# Side-chain choices in a minibinder against very short patch repair endonuclease

A tryptophan stands out at this site on very short patch repair endonuclease, offering a binder both a broad ring to lean against and an NH group for hydrogen bonding. Other aromatic residues and several lysines and arginines lie around it.

Target sequence: MVDVVDAATRSRMMSGIRGRNTKPELLIRSLLHRRGFRFRIDARDLPGRPDIVLPRYRAVVFVHGCFWHGHGCHLFKWPQTRPEFWREKIGRNRCNDERAVQALRAAGWRVAIVWECALRGANRDIEGVIERLAGWLKEESGAPGKPSDSDGRDRLELSL

The starting binder, 63 residues in three helices: PEDERDEMREIMRDFLAFMDDHYGLSPEERRMVRRKLRRHMRAGGDMEALADLMERIEEAFAA

Here is the predicted structure of the unmutated complex.
């Protein structure tokens, strides 16, 4: 059901910045919900405050913008003018991200990262992303004694 | 302070180029983003506040 907004509000939304893209985390939440997954949003008590928390699967999902989280993809280029400033700003974000992932895994959470580049642009594969995410969520979780390394059953990273 | 303002202008230019490449800004959108950034500089904002503003501007395009 589409809510109708008044003409003045709609005009501002359409003429301004708002409405060009669906927020990536909203897209992922909608796709997971349609597949029967249930989750919490906004986990203020968890490291890094993951965008999506799925306790049944012992899993969290981060949806990262490629620029501000320094993803090495075609959507990211280091700004040239103040490299020291940008390296420090984005480097701090990356350091915080890595610290959060480590803390979450130490607490027994499985961690998925979905990068913006997988969700927008001409070569995006949204259906493939959600299929891989849903499949990873349904994989056996918490099996005792199974190896857990950087790309095993405890971590997923989806990008272009 | 004049060195810092020169650096802010260059950072603004880099950010606008990124936004244009990333989102395909219309001329109107580019002017709006530039105005917000220049207003920050005229108000005496510092470099960290500029970075925060740029993050908020980018998020508005995603919303």
């Amino acid at each position: 059901m589409v809510d109708v907004v008044d003409a003045a509000t709609r005009s501002r939304m359409m003429s301004g910045i708002r409405g060009r893209n669906t927020k990536p985390e909203l897209l992922i939440r909608s796709l997971l919900h349609r597949r029967g997954f249930r989750f919490r949003i906004d986990a203020r008590d968890l490291p890094g405050r993951p965008d999506i928390v799925l306790p049944r699967y012992r899993a969290v999902v981060f949806v990262h913008g490629c620029f501000w989280h320094g993803h090495g993809c075609h959507l990211f280029k280091w700004p040239q003018t103040r490299p020291e400033f940008w390296r420090e700003k984005i480097g701090r974000n990356r350091c915080n991200d890595e610290r959060a992932v480590q803390a979450l895994r130490a607490a027994g959470w499985r961690v998925a990262i979905v990068w913006e580049c997988a969700l927008r642009g001409a070569n995006r594969d949204i259906e493939g992303v959600i299929e891989r995410l849903a499949g990873w969520l349904k994989e056996e979780s918490g099996a005792p004694g199974k190896p857990s390394d950087s790309d095993g059953r405890d971590r997923l990273e989806l990008s272009l | 302070p004049e060195d810092e303002r020169d650096e802010m202008r260059e950072i603004m230019r880099d950010f606008l180029a990124f936004m244009d490449d990333h989102y395909g800004l219309s001329p109107e959108e580019r002017r709006m983003v530039r105005r917000k950034l220049r207003r920050h500089m005229r108000a005496g904002g510092d470099m960290e506040a500029l970075a925060d503003l740029m993050e908020r501007i980018e998020e508005a395009f995603a919303a």

All structures and binding outcomes here came from computation, not measurement. Each candidate carried substitutions in the binder, was built from the best design so far, and was compared with it.

## Candidate 1

With tryptophan in place of Glu7, methionine in place of Ile11 and arginine in place of Glu58, the binder was predicted to underperform the starting design. In helix 1, Glu7 had formed a salt bridge with target Arg82, and Ile11 had nestled against target Arg82, Phe85 and Trp86. Glu58, in helix 3, had hydrogen-bonded to that prominent target tryptophan, Trp68. The variant could not be placed reliably, and no single substitution could be blamed.

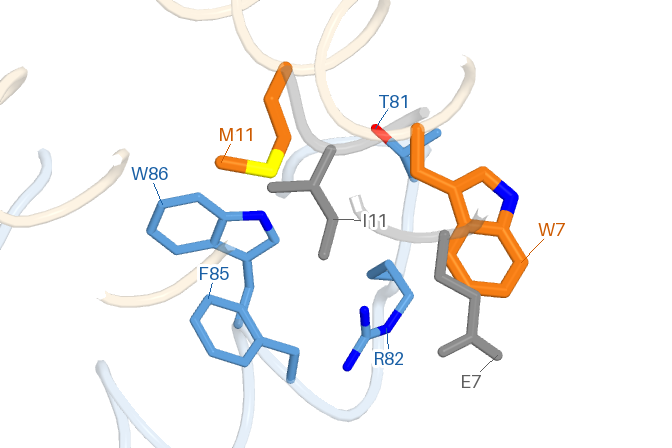
Methionine in place of Ile11 and tryptophan in place of Glu7 near target Arg82, Phe85 and Trp86, with old side chains gray, new ones orange and target residues blue. Throughout, dashed lines are the polar contacts of just the one model drawn; the text goes by what most predictions agree on, which may be fewer bonds.

## Candidate 2

For the variant with tyrosine in place of Phe18, predicted binding was worse. This helix 1 phenylalanine had rested against target Phe67. Tyrosine adds only a hydroxyl, which may have lacked room or a partner, though no dependable structure emerged to show it.

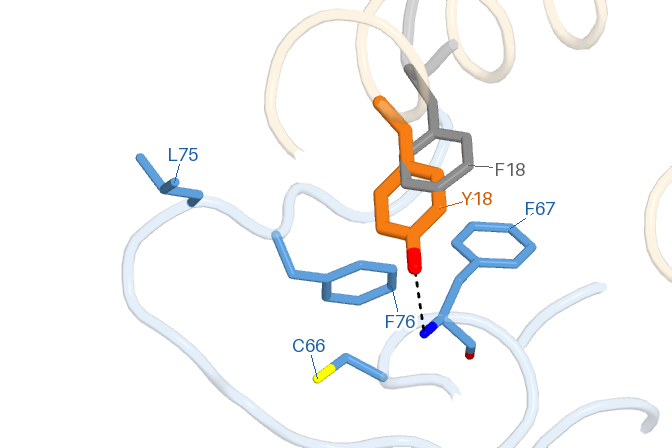
Tyrosine in place of Phe18, beside target Phe67, Leu75 and Phe76.

## Candidate 3

Next came tyrosine in place of Asp21 and methionine in place of Ile57, and modelled binding worsened. Asp21, in helix 1, had paired with target Lys77, while Ile57 in helix 3 had no consistent target contact. Losing the charge pair was a plausible cost, but the variant's placement was uncertain.

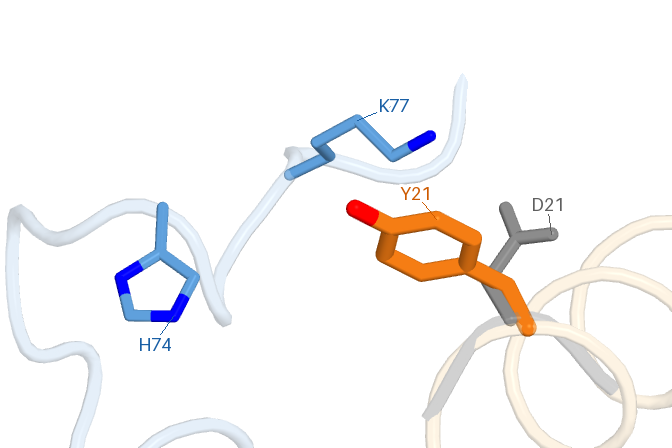
Tyrosine in place of Asp21, overlaid on the earlier design's pose near target His74 and Lys77.

## Candidate 4

With methionine in place of Glu48 and glutamate in place of Phe61, both in helix 3, the binder was predicted to hold the target about as firmly. Glu48 had only grazed target Arg92, whereas methionine lay against target Phe85, Glu88, Lys89 and Arg92. Glu61 gave up the phenylalanine's contact with target Arg20. The binder also shifted, and its Asp14 lost a hydrogen bond to the backbone of target Thr81. Gains and losses apparently cancelled, and the starting design was retained.

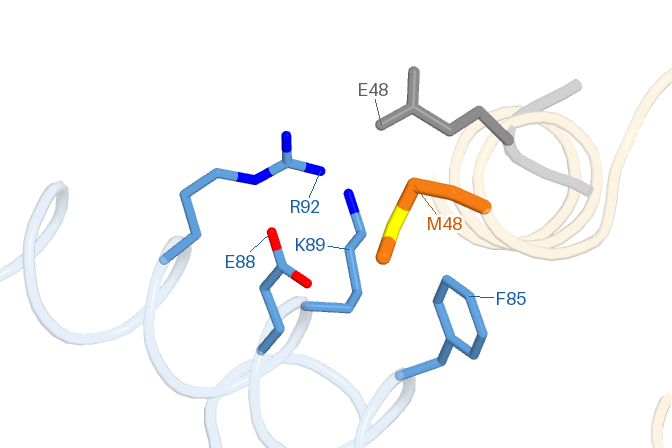
Methionine in place of Glu48, with target Phe85, Glu88, Lys89 and Arg92.

## Candidate 5

The computed result for threonine in place of His22 and leucine in place of Ala63 was weaker binding. His22, late in helix 1, had touched target Leu75 and hydrogen-bonded to target Glu116 and Arg120. The terminal Ala63 had just brushed target Asn21 and Lys23. Without a trustworthy model of the complex, the cause stayed open.

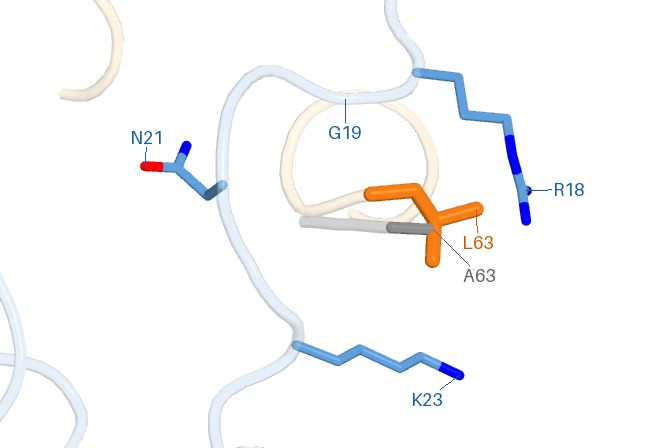
Leucine in place of Ala63, overlaid on the earlier design's pose near target Arg18, Asn21 and Lys23.

## Candidate 6

Where tyrosine stood in place of Phe18 and asparagine in place of Glu29, predicted affinity slipped, and no clear binding arrangement emerged. The tyrosine had already done harm alone. Asparagine also removed the helix 2 charge that had paired with target Arg20, although its share of the loss was unknown.

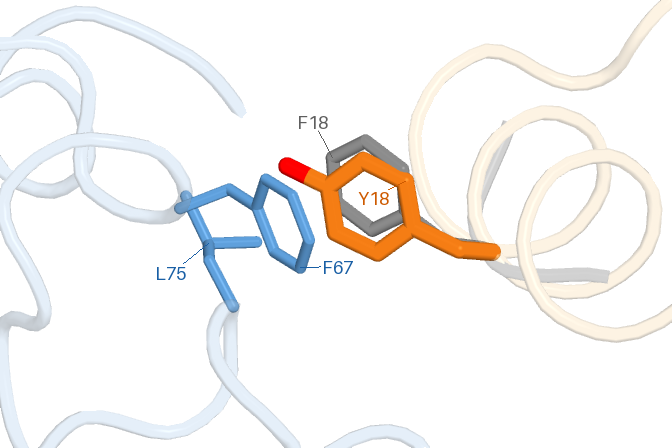
Tyrosine in place of Phe18, superimposed on the earlier design's pose beside target Phe67 and Leu75.

## Candidate 7

Given valine in place of Ile11, histidine in place of Phe18 and methionine in place of Ala62, the binder was expected to outbind the starting design by a wide margin. Val11 kept the contacts with target Arg82, Phe85 and Trp86, and His18 still met target Phe67.

The visible change was at the end of helix 3. Ala62 had only skimmed the target, but Met62 settled against target Pro24 and Glu116 and made a backbone-to-backbone hydrogen bond with target Lys23. A long, flexible, nonpolar side chain may have anchored that end, though its effect was not isolated. All three substitutions were carried forward.

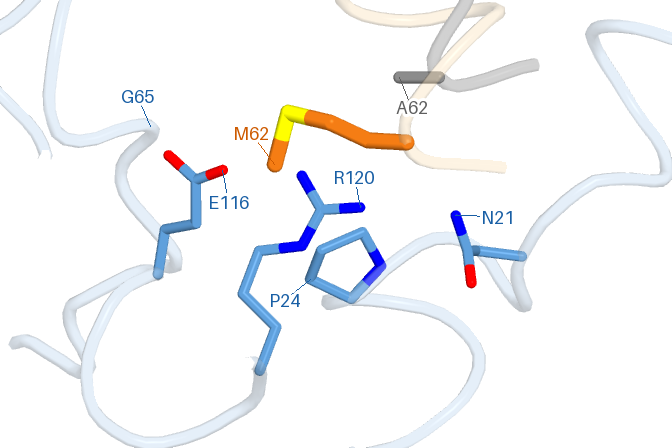
Methionine in place of Ala62, among target Asn21, Pro24, Gly65 and Glu116.

## Candidate 8

For the variant with aspartate in place of Glu29, the modelled interface bound far worse. The salt bridge to target Arg20 disappeared, leaving a faint contact with target Gly16. The binder shifted, and its Glu10 and Val11 both lost hold of target Arg82. Aspartate has the same charge but is one carbon shorter, so reach probably mattered here.

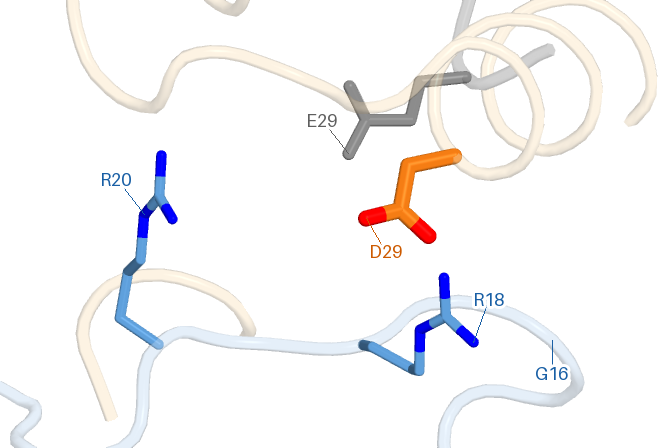
Aspartate in place of Glu29, near target Gly16, Arg18 and Arg20.

## Candidate 9

Here the substitutions were glutamine in place of Asp6 and threonine in place of His22, and predicted binding improved. Position 6, in helix 1, had no lasting target contact before or after. Thr22 surrendered the histidine's hydrogen bonds to target Glu116 and the backbone of target Leu75, while binder Tyr23 gained one to Glu116. Binder Lys36 also reached target Ile17, and binder Ala60 formed a backbone hydrogen bond with target Arg20.

The smaller threonine may have let its neighbours settle, or shedding a negative charge may have helped. Both substitutions were kept. Since threonine had also appeared in candidate 5, its effect evidently had to be read alongside the other changes.

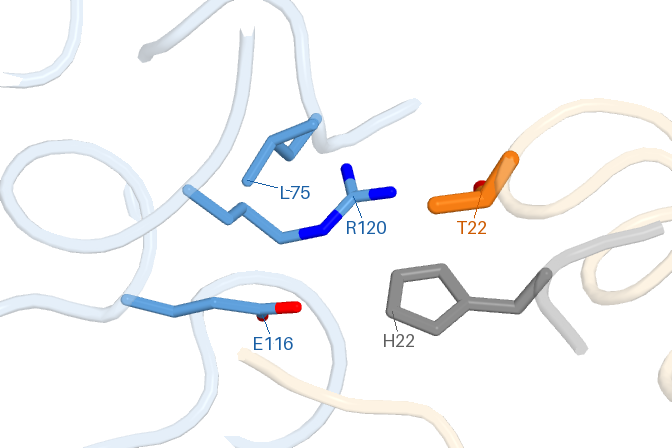
Threonine in place of His22, with target Leu75, Glu116 and Arg120.

## Candidate 10

With glutamine in place of Glu29, asparagine in place of His40 and arginine in place of Met62, the modelled binder held the target far less firmly. Gln29 lost the salt bridge to target Arg20, and binder Tyr23, Ala60 and Phe61 lost contacts with that arginine too. Arg62 gained a salt bridge to target Glu116 but no longer met target Gly65. Position 40, in helix 2, stayed off the interface. The new charge pair seemingly could not offset the losses around target Arg20.

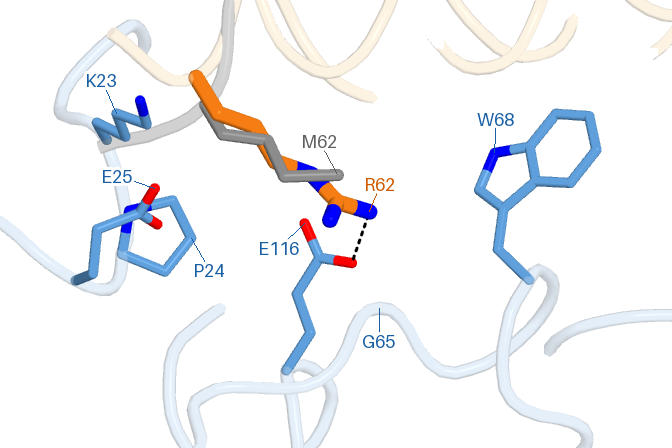
Arginine in place of Met62 near target Pro24, Gly65 and Glu116, with the old binder overlaid on the new pose.

## Candidate 11

Computation gave essentially unaltered binding for tyrosine in place of Phe15. This helix 1 ring still lay against target Trp68 and Trp86 and now also reached target Phe67. The hydroxyl seemed tolerated here, unlike at binder position 18, but the added contact brought no clear benefit and phenylalanine stayed.

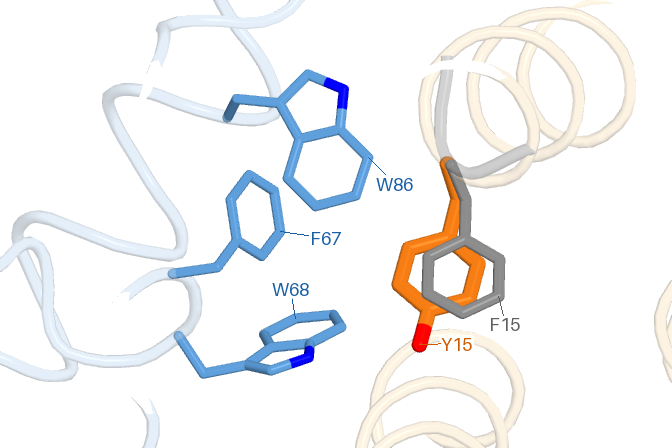
Tyrosine in place of Phe15, beside target Phe67, Trp68 and Trp86.

## Candidate 12

Where the binder had glutamate in place of Lys36, aspartate in place of Glu55 and glutamine in place of Arg56, predicted affinity fell steeply. Lys36 in helix 2 had lain against target Gly16 and Ile17. In helix 3, Glu55 had met target Trp68, and Arg56 target Met14. Long charged side chains also supply nonpolar surface, so shortening them may have hurt, as may the added negative charge. No reliable complex was obtained to settle this.

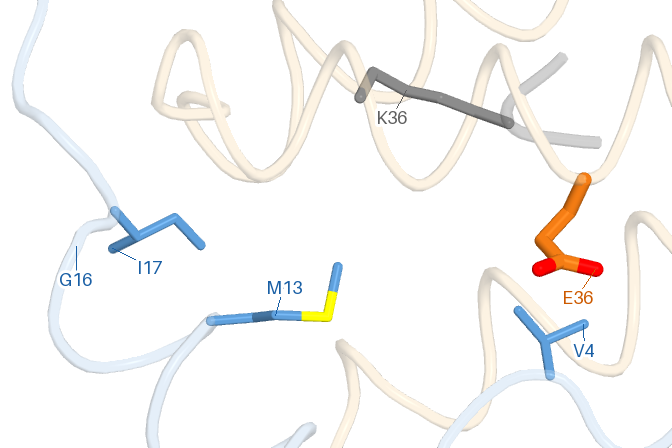
Glutamate in place of Lys36, near target Met13, Gly16 and Ile17.

## Candidate 13

With asparagine in place of Glu55, the binder was expected to track the best design so far closely. Asparagine maintained the contact with target Trp68, suggesting that it needed no negative charge. Binder Asp21 gained a salt bridge to target Lys77 without clear advantage, and the substitution was not kept.

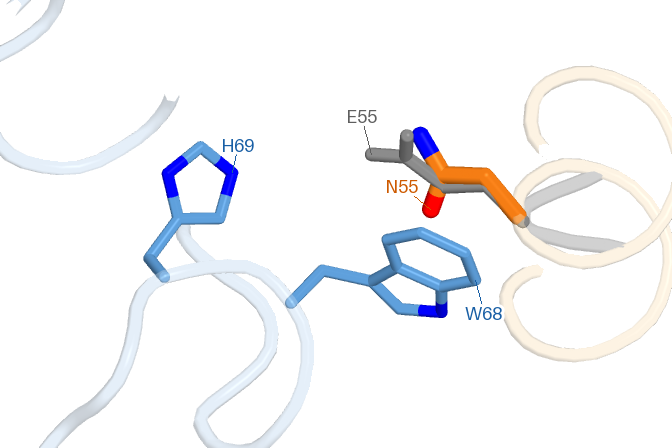
Asparagine in place of Glu55, with target Trp68 and His69.

## Candidate 14

For the variant with phenylalanine in place of Thr22 and tryptophan in place of Arg56, computed binding was far worse. Thr22 had sat at the edge of target Leu75 and Arg120, and Arg56 against target Met14. Either bulky ring could have crowded the interface, but the variant's position was too uncertain to tell.

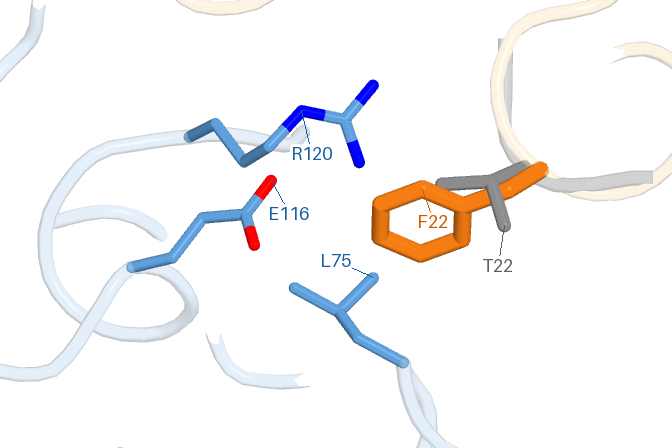
Phenylalanine in place of Thr22, overlaid on the earlier design's pose near target Leu75, Glu116 and Arg120.

## Candidate 15

This time the sole change was alanine in place of Asp14, and predicted binding worsened greatly. From helix 1, the aspartate had hydrogen-bonded to the backbone of target Gln80, Thr81 and Arg82 and to the side chains of target Thr81 and Trp86. A carboxylate is well suited to gathering such donors, and a methyl group cannot accept hydrogen bonds. The variant found no convincing fit, consistent with the loss of an anchor.

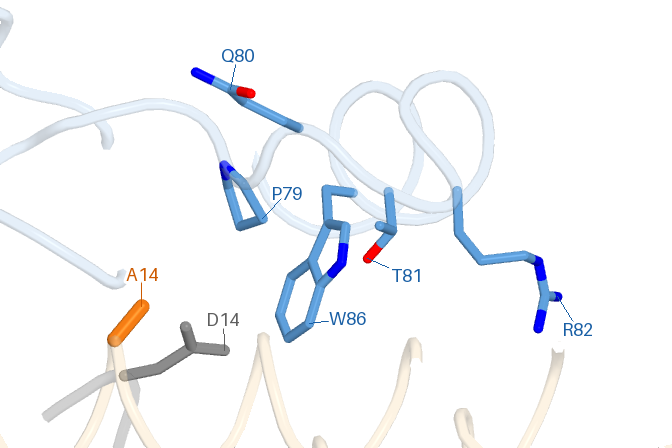
Alanine in place of Asp14, beside target Gln80, Thr81, Arg82 and Trp86.

## Candidate 16

With lysine in place of Leu25, the binder held the target about as firmly in the prediction. Both side chains, in the loop after helix 1, made only glancing contact with target Arg20. Binder Ala60 and Phe61 lost their contacts with that arginine at little apparent cost. Leucine remained.

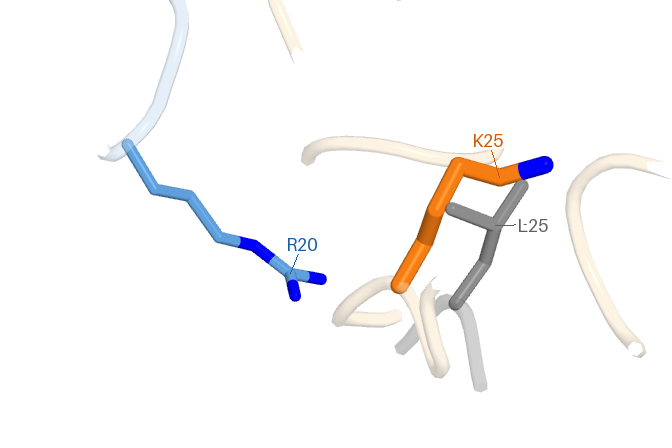
Lysine in place of Leu25, near target Arg20.

## Candidate 17

The calculation for arginine in place of Glu10 gave much weaker binding. This helix 1 glutamate had touched target Thr81 and formed a salt bridge with target Arg82, and arginine kept only the Thr81 contact. The binder shifted, costing its Asp14 a hydrogen bond to the Arg82 backbone and its Phe15 the contact with target Trp86. Repulsion between the arginines was a likely cause, and new salt bridges to target Lys89 did not compensate.

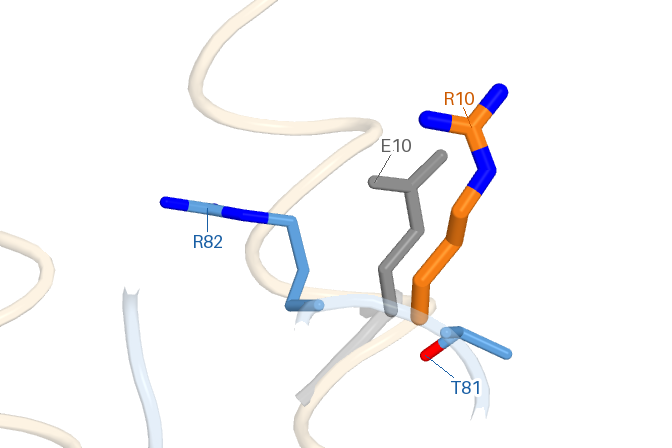
Arginine in place of Glu10, with target Thr81 and Arg82.

## Candidate 18

Where aspartate stood in place of Lys36, serine in place of Ala51 and glycine in place of Ala63, modelled affinity dropped. Asp36 traded target Gly16 and Ile17 for Met13, while Ser51 in helix 3 engaged target Phe85 and Lys89 more fully. Gly63 hardly met the target, and binder Ala60 lost its backbone hydrogen bond to target Arg20. These mixed changes did not clearly explain the result.

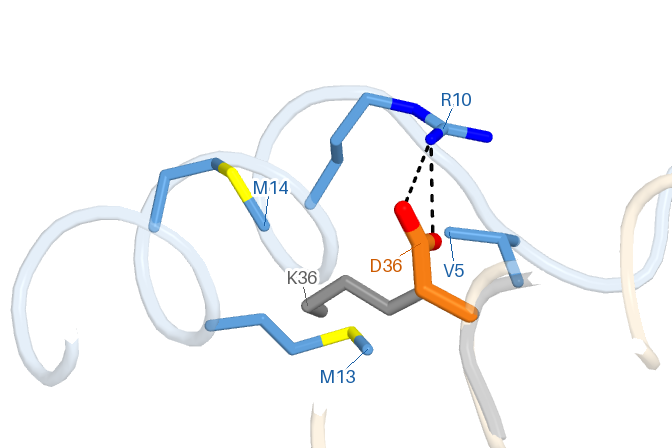
Aspartate in place of Lys36 near target Arg10, Met13 and Met14, with the old binder overlaid on the new pose.

## Candidate 19

Given valine in place of Ala63, the binder was predicted to outbind the best design so far. Alanine had made only marginal contacts, whereas valine tucked against target Thr22, Pro24 and Leu27, probably covering a small nonpolar patch. Binder Met32 gained contact with target Met13 and binder Asp21 paired with target Lys77, while binder Glu29 exchanged target Arg20 for Arg18. The valine was kept.

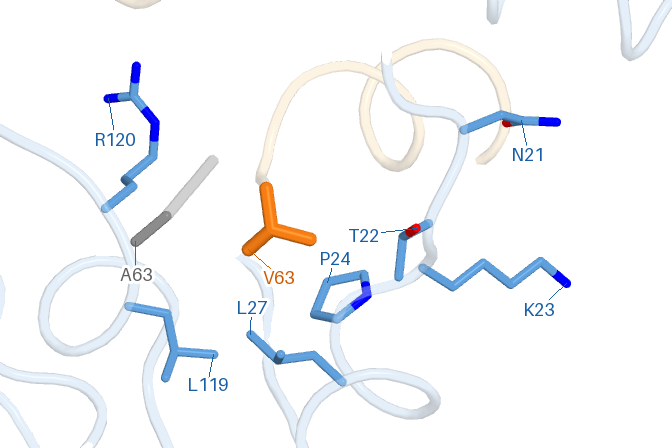
Valine in place of Ala63, among target Thr22, Pro24 and Leu27.

## What the target wants from a binder

Candidate 19 was the best design overall, with far better predicted binding than the start and a confidently modelled interface. It carried Gln6, Val11, His18, Thr22, Met62 and Val63.

Final sequence: PEDERQEMREVMRDFLAHMDDTYGLSPEERRMVRRKLRRHMRAGGDMEALADLMERIEEAFMV

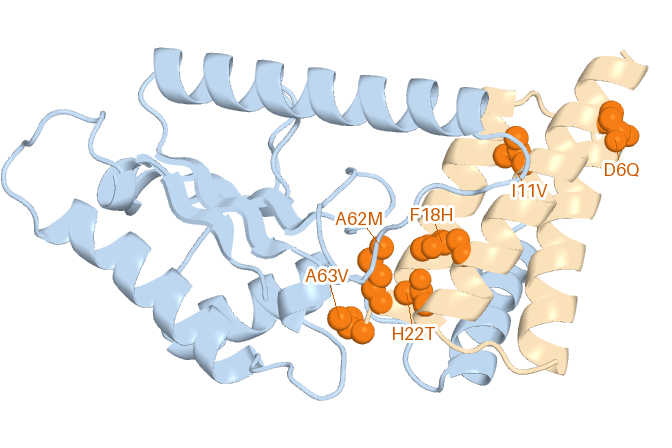
The whole final complex, with the target pale blue, the binder pale orange and side chains that differ from the start as orange spheres.

In helix 1, the predictions favored aspartate at binder position 14, bonded to the target's Gln80 to Arg82 loop, and glutamate at 10, facing target Arg82. The target's aromatic patch was met by a branched nonpolar residue at binder position 11, phenylalanine or tyrosine at 15, and a compact ring at 18.

In helix 2, they favored glutamate at 29, long enough to reach a target arginine. In helix 3, Met54, Glu55 and Glu58 surrounded target Trp68, with asparagine equally acceptable at 55. At the binder's end, they favored nonpolar residues around target Pro24: valine at 63 and methionine at 62, the latter introduced only alongside other changes.

The clearest things to avoid were alanine at 14, arginine at 10, aspartate at 29 and tyrosine at 18, each of which weakened predicted binding alone. Bulky rings at 22 and 56 and acidic residues at 36 also looked unfavorable, but were tested only in combinations.